# Fitting a nanobody to a helical site on ORF030

The site on ORF030 posed a mixed chemical problem. Its helices presented leucines and a tryptophan among acidic and basic side chains, so a binder had to cover nonpolar surface while leaving nearby charges paired or solvated. All structures and changes in binding described here were computed, not measured.

Target: MPLQLKSIDYKKLEDYIENLDDYRRELKFREYEILSNHEPINPEGGRPNIVGRPTEDQVIKLNRDHLYRRLYDVVKGTEEYLSQCDEFALELFRLKYWDKPADCNTWDNIAERYHYSKTSILRWRNAQLDKLAKKIGYL

Starting nanobody: EVQLVESGGGLVQPGGSLTLSCAASGFTFSSFGMAWYRQAPGKKRELVAYIVTFGITLYMKSVKGRFTISRDNAKNSVYLQMNSLRAEDTAVYYCAAKNSRRGLDYWGQGTLVTVSS

This is the structural model for those sequences.
């Protein structure tokens, strides 16, 4: 039986769309932290940033870090999902999550503007968030 | 202090082209979505184009295919290339910077574009 997303999961998925820029910055910062860390996991025999193989060693260090891997999946999956969105989806995301113009920044306002019921627009939103969840491996 | 300074407006004939520029300072430009809005006399300010930090662009229907928004994070600048201009494009054009998580909206003073024979 497939797992069901709950209200709190949908709120988190909305946060990924709304605040993708913050997650992108966190990913870059975490990468910097990991690759700048001079405290080796295996002193002497396994120093991470030794000259000679920095790219291979860097990939190994990044892939071992649980936070980095999660951020990477969230950022890259969300970017991929958004790149596959049609213009209608991107316009609604602009209204609700990015630009938030004063006259049309709630699902009630958006439903009214496009002549949908609130139930229909929220169902459509959850269908979009289900697609995002699959792209990032949320569950 | 935050500043958004628009430039490049002016008088142009129908079918002509203009490039608007907006130079930003006083905030972390790369963290903000950027927009061009316009307002004709007696009308509501309306979105012309929007660009997120990672390059997705959106346009109002009447300008799609004629206008192109772009940004240069290294120069803290956003641009609007306006081609095939029409009389109905006459308006004051405003640059806006948006960070929704922090509830921050910054606006420039506007630059006038007049499309007239």
């Amino acid at each position: 039986m497939p797992l069901q997303l709950k209200s709190i999961d949908y709120k988190k998925l909305e946060d990924y769309i709304e605040n993708l820029d913050d997650y992108r910055r966190e990913l870059k910062f975490r990468e910097y932290e990991i690759l700048s860390n001079h405290e080796p996991i295996n002193p002497e025999g396994g120093r991470p940033n030794i000259v000679g193989r920095p790219t291979e060693d860097q990939v190994i260090k990044l892939n071992r870090d649980h936070l980095y891997r999660r951020l990477y999946d969230v950022v890259k999956g969300t970017e991929e999902y958004l790149s596959q969105c049609d213009e209608f989806a991107l316009e609604l995301f602009r209204l609700k999550y990015w630009d938030k113009p004063a006259d049309c920044n709630t699902w009630d306002n958006i439903a009214e503007r496009y002549h949908y019921s609130k139930t229909s627009i929220l169902r459509w939103r959850n269908a979009q968030l289900d697609k995002l969840a699959k792209k990032i491996g949320y569950l | 202090e935050v500043q958004l300074v628009e430039s490049g407006g002016g008088l142009v004939q129908p079918g002509g082209s203009l490039t608007l520029s907006c130079a930003a300072s006083g905030f972390t430009f790369s963290s903000f979505g950027m927009a061009w809005y316009r307002q004709a006399p007696g009308k509501k300010r309306e979105l012309v184009a929007y660009i997120v930090t990672f390059g997705i662009t959106l346009y109002m229907k009447s300008v799609k295919g004629r206008f192109t928004i772009s940004r240069d994070n290294a120069k803290n600048s956003v641009y609007l290339q306006m081609n095939s201009l029409r009389a109905e494009d006459t308006a004051v054009y405003y640059c806006a910077a948006k960070n929704s998580r922090r509830g921050l909206d910054y606006w420039g003073q506007g630059t006038l574009v007049t499309v007239s024979s």

Numbering is sequential along each chain and follows no antibody scheme. In the starting model, the binder's CDR2 loop laid Y50, V52, F54, I56 and L58 across target L20, R24, L82, L90, R94 and W98. From CDR3, K98 and R101 formed salt bridges with target D99 and D22, respectively. Each mutant was built from and compared with the parent, the best design up to that point, and its replacements were kept only if it improved on that design.

## 1. L58->I/D105->E

Per the model, L58->I/D105->E probably boosted affinity for the target. Isoleucine, which branches nearer the backbone than leucine, kept the packing against target L90 and R94 and also reached W98. Binder F54 gained contact with that tryptophan, while binder T53 lost a hydrogen bond to target D21. CDR3 position 105 made no lasting contact in either form, so I58 was the likelier contributor, though it was not tested alone. This mutant became the parent.

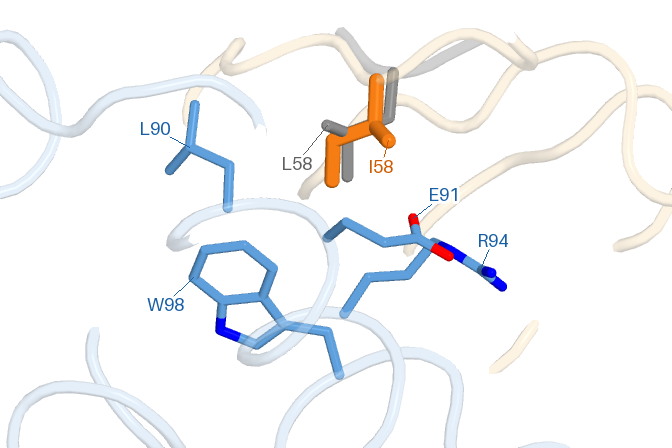
L58->I is shown with target L90, E91, R94 and W98, the old side chain in gray, the new in orange and the target residues in blue. Each close-up shows one of several predicted models, with close polar atoms joined by dashes; the text counts only contacts that most of the models share.

## 2. V52->I/R101->L

In the presence of V52->I/R101->L, predicted binding appeared greatly diminished. In the parent, V52 rested on target W98, while R101 paired with target D15 and D22 and hydrogen-bonded to N19. Leucine could supply none of those polar bonds, and isoleucine may have crowded the tryptophan. No reliable complex emerged to distinguish these explanations.

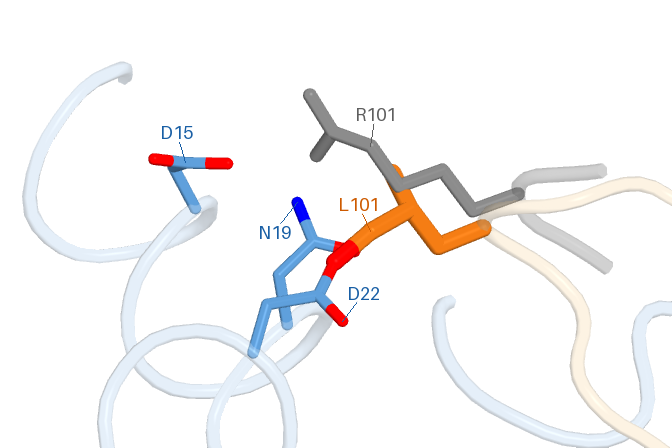
R101->L is shown with target D15, N19 and D22.

## 3. F54->G/K98->Y

In the F54->G/K98->Y variant, modelled recognition of the target was much poorer than in the parent. Glycine removed the ring that had lain against target L20, R24, L82 and W98, and tyrosine removed the charge facing target D99. The nanobody adopted a different orientation, in which G54 only grazed target D21 and D99, and Y98 brushed target E91 and R94.

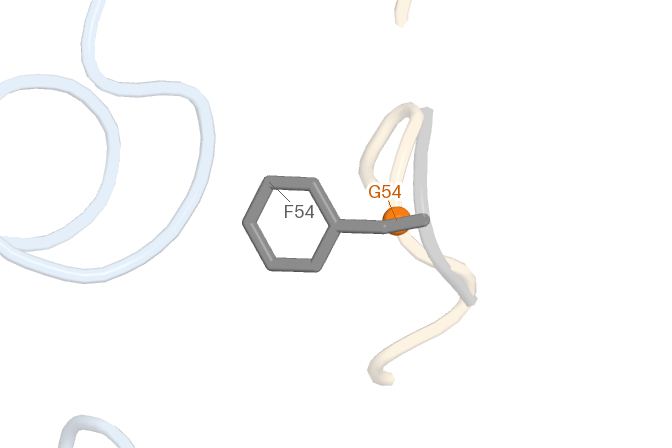
F54->G is shown with the old binder superimposed on the new pose.

## 4. S31->T/Y50->E/S100->I

The model indicated that S31->T/Y50->E/S100->I probably lowered affinity sharply, and it gave no dependable bound structure. Binder S31, in CDR1, had scarcely reached the target. By contrast, Y50 had covered target R94, W98 and D99, and S100, in CDR3, had hydrogen-bonded to the backbone of target W98. Glutamate may have been repelled by that aspartate, while isoleucine exchanged a small hydroxyl-bearing side chain for nonpolar bulk.

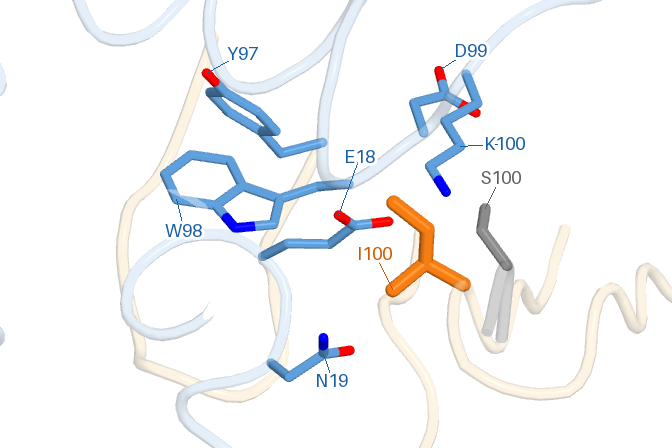
S100->I is overlaid on the parent's pose beside target N19, W98, D99 and K100.

## 5. F54->M/K98->H

With F54->M/K98->H present, computed binding appeared severely weakened, and the nanobody could not be placed reliably. Methionine was hydrophobic but lacked the flat ring that had met target L20, R24, L82 and W98. Histidine, shorter than lysine and mostly neutral, was unlikely to preserve the salt bridge to target D99.

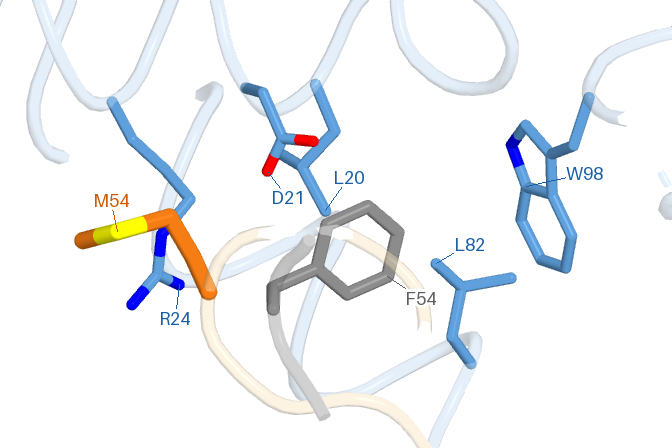
F54->M is shown with target L20, D21, R24, L82 and W98.

## 6. V52->L/F54->V/I56->F

For V52->L/F54->V/I56->F, predicted recognition fell far below that of the parent. The original residues had together covered a patch including target L20, L82, L90 and W98. The replacements stayed nonpolar but moved bulk from position 54 to its flanks. No credible docking resulted, suggesting that shape mattered as well as hydrophobicity.

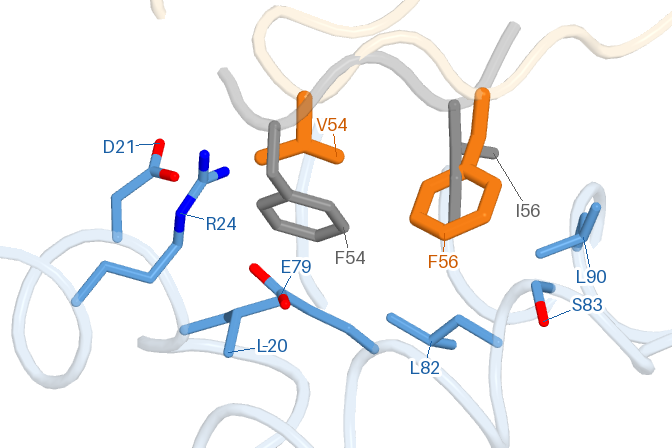
F54->V/I56->F is shown with target residues including L20, R24, L82 and L90.

## 7. V52->N/R101->T

According to the model, V52->N/R101->T probably raised affinity. N52 still lay against target W98, whereas T101 gave up the bonds to target D15, N19 and D22 and merely skimmed K100. Binder T53 recovered its hydrogen bond to target D21, and F54 gained packing on D21 and a backbone hydrogen bond to target R24. Losses included the hydrogen bond from binder framework Y37 to target D99 and the contact of I58 with target W98. Better seating of CDR2 may have outweighed these costs, and both replacements passed into the new parent.

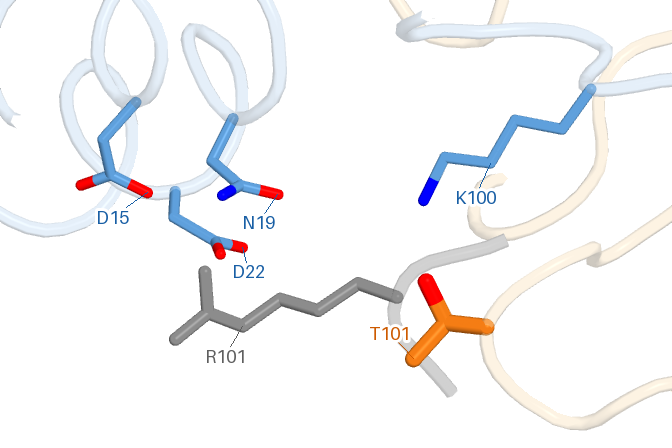
R101->T is shown with target D15, N19, D22 and K100.

## 8. T53->N/I56->N

In the presence of T53->N/I56->N, modelled binding appeared greatly reduced, with no well-defined complex. T53 had hydrogen-bonded to target D21, and I56 in this parent had touched target L90 and W98. Asparagine may have offered the wrong bonding geometry at 53 and an amide that was costly to bury at 56.

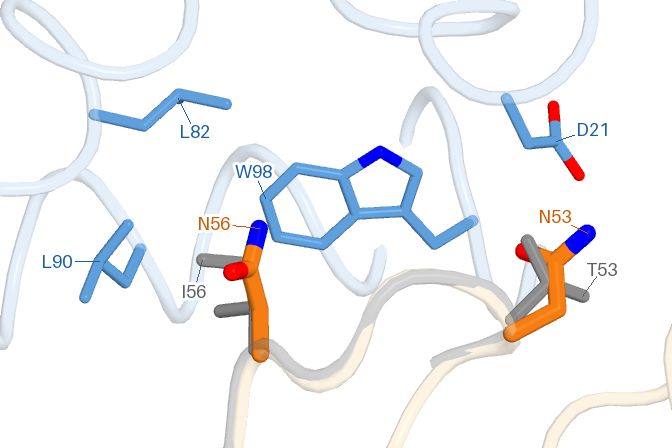
T53->N/I56->N is overlaid on the parent's pose beside target D21, L82, L90 and W98.

## 9. Y50->A/I58->Y/K98->Y

In the Y50->A/I58->Y/K98->Y variant, computed recognition was far poorer than in the parent. Alanine removed the ring covering target R94, W98 and D99, and binder Y98 could not reproduce lysine's salt bridge to that aspartate. Y58 may also have been too large beside target L90 and R94, but the structure was too uncertain to tell.

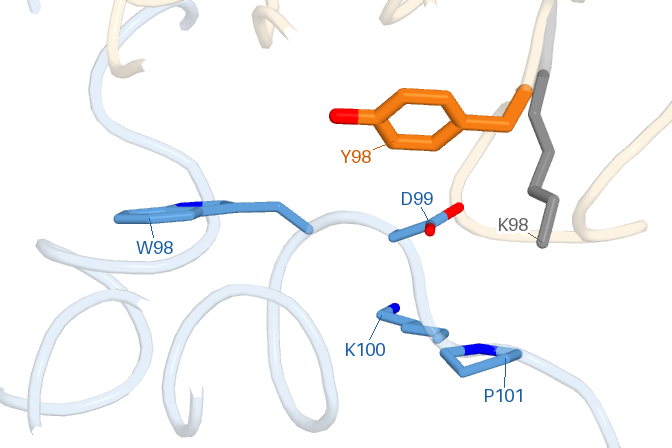
K98->Y is overlaid on the parent's pose beside target W98, D99, K100 and P101.

## 10. F54->I/K98->D

Per the model, F54->I/K98->D probably caused a large loss of affinity, and no binding mode was established. Isoleucine was unlikely to match phenylalanine's reach across target L20, D21, R24, L82 and W98. The charge reversal at binder position 98 presumably turned attraction to target D99 into repulsion.

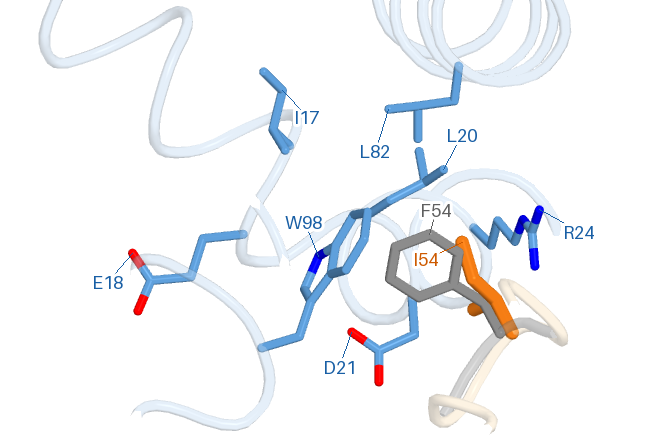
F54->I is overlaid on the parent's pose beside target L20, D21, R24, L82 and W98.

## 11. F32->Y/I58->V/T101->R

With F32->Y/I58->V/T101->R present, predicted binding appeared enhanced. Where threonine had hardly met the target, the restored arginine hydrogen-bonded to target N19 and paired with D22. The smaller V58 retained target L90 and R94 and added E91, and binder S100 gained a hydrogen bond to the backbone of target W98. CDR1 position 32 had no persistent contact before or after. Renewed polar anchoring of CDR3 plausibly helped, although the replacements were not tested separately. All three were carried into the new parent.

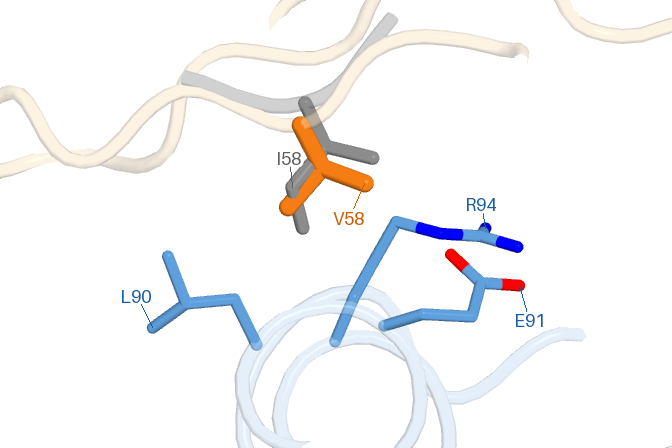
I58->V is shown with target L90, E91 and R94.

## 12. Y50->K/F54->N

For Y50->K/F54->N, expected recognition was much weaker than in the parent, and the nanobody's placement was unresolved. Both aromatic contacts of CDR2 were removed. Lysine would have brought a like charge near target R94, and asparagine offered little nonpolar surface to target L20 and W98.

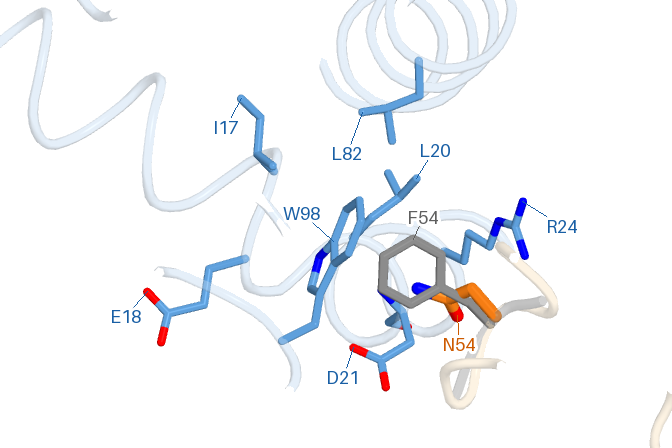
F54->N is overlaid on the parent's pose beside target L20, D21, R24 and W98.

## 13. I56->L/V58->Y

The model suggested that I56->L/V58->Y probably reduced affinity steeply, and it yielded no trustworthy complex. I56 had contacted target L90 and W98, and V58 had fitted against target L90, E91 and R94. Tyrosine may have overfilled a space that had accepted leucine, isoleucine and valine, though altered branching at 56 could also have contributed.

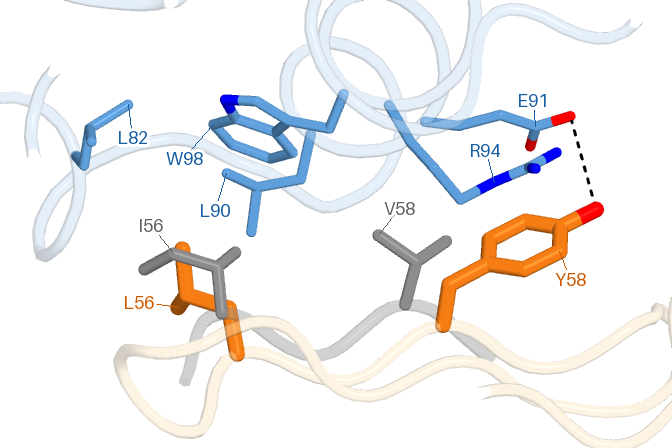
I56->L/V58->Y is shown with target L82, L90, E91, R94 and W98.

## 14. I56->W/V58->T/K98->R

In the presence of I56->W/V58->T/K98->R, computed binding appeared greatly diminished. Tryptophan added bulk near target L90 and W98, and threonine put a hydroxyl where valine had met L90, E91 and R94. Arginine preserved the charge facing target D99 but changed its geometry. Without a reliable structure, the cause remained open.

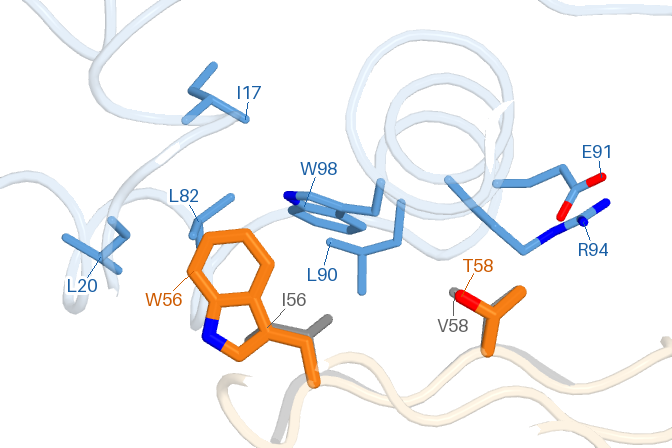
I56->W/V58->T is overlaid on the parent's pose beside target L82, L90, R94 and W98.

## 15. N52->I/F54->V/S100->A

In the N52->I/F54->V/S100->A variant, predicted recognition was far poorer than in the parent. The nanobody shifted, and although I52 still met target W98, V54 held none of phenylalanine's contacts. A100 lost serine's hydrogen bonds to the backbone of target W98 and D99. Binder Y37 regained its bond to target D99, apparently too little to compensate.

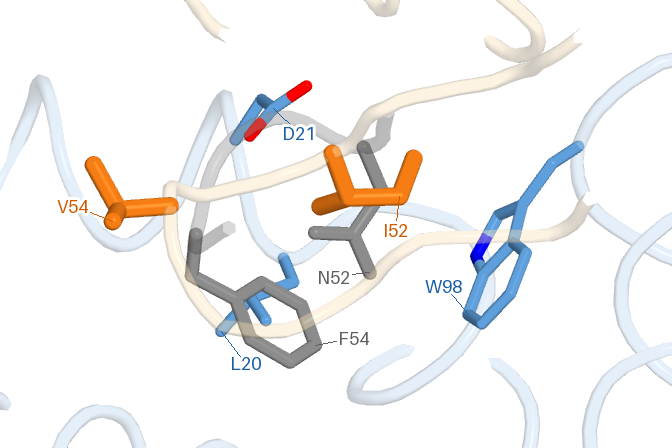
N52->I/F54->V is shown with target L20, D21 and W98, the old binder superimposed on the new pose.

## 16. Y50->R/T53->N/R101->Q

According to the model, Y50->R/T53->N/R101->Q probably lowered affinity by a wide margin, leaving no convincing bound arrangement. Arginine at 50 may have been repelled by target R94, against which tyrosine had packed. N53 put the hydrogen bond to target D21 at risk, and neutral Q101 could not form a salt bridge with target D22.

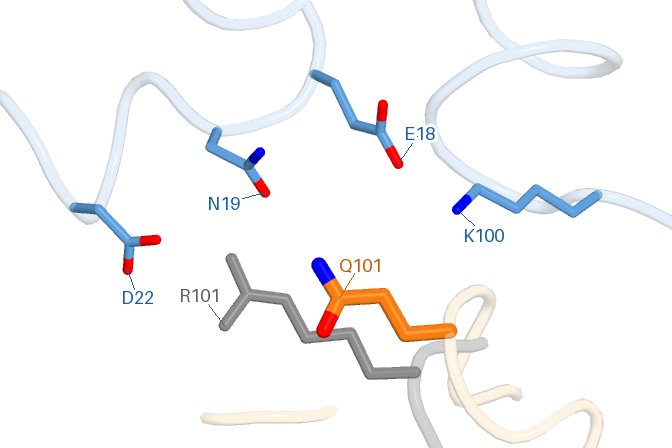
R101->Q is overlaid on the parent's pose beside target E18, N19, D22 and K100.

## 17. F54->N/R101->H

With F54->N/R101->H present, modelled binding appeared severely impaired, and the interface could not be defined. Asparagine removed the ring lying against target L20, D21, R24 and W98, while histidine probably lacked the reach and charge to engage target N19 and D22. Since mutant 7 had tolerated losing R101, the missing ring was the stronger suspect, though an unproven one.

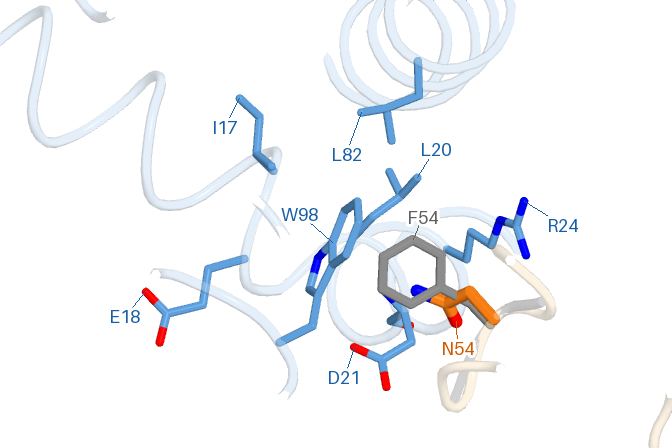
F54->N is overlaid on the parent's pose beside target L20, D21, R24 and W98.

## What the predictions favored

Mutant 11 was the best design overall, with a confidently modelled interface and much better predicted binding than the starting nanobody. Its net replacements were F32->Y/V52->N/L58->V/D105->E.

Final nanobody: EVQLVESGGGLVQPGGSLTLSCAASGFTFSSYGMAWYRQAPGKKRELVAYINTFGITVYMKSVKGRFTISRDNAKNSVYLQMNSLRAEDTAVYYCAAKNSRRGLEYWGQGTLVTVSS

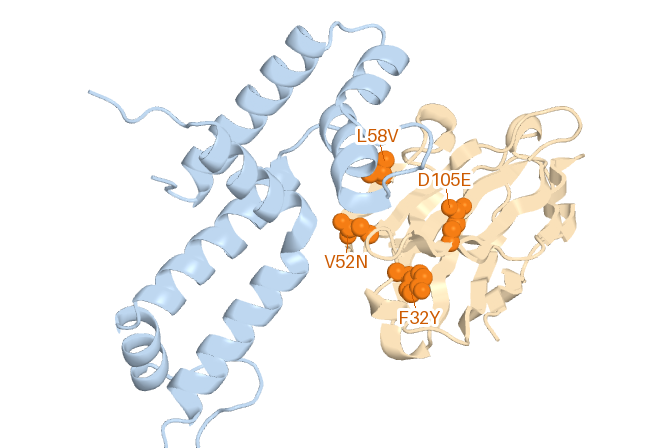
The final complex is shown with the target in pale blue, the binder in pale orange and the side chains that differ from the start as orange spheres.

The predictions favored a closely fitted CDR2, with aromatic Y50 over target R94, W98 and D99, aromatic F54 against target L20, R24 and W98, and branched I56 against target L90 and W98. Compact side chains suited the neighboring binder positions: asparagine or valine at 52, hydrogen-bonding threonine at 53, and valine or isoleucine at 58.

Around this core, they favored complementary polar groups. Binder K98 paired with target D99, framework K64 paired with target E87, and S100 bonded to the target backbone. Binder R101 suited target N19 and D22 but was not indispensable.

Because the replacements came in groups, the preferences at single positions remained inferences. Taken together, the predictions argued against removing the binder's rings at 50 and 54, replacing K98 or S100, adding much bulk at 52, 56 or 58, or putting polar groups against target L90.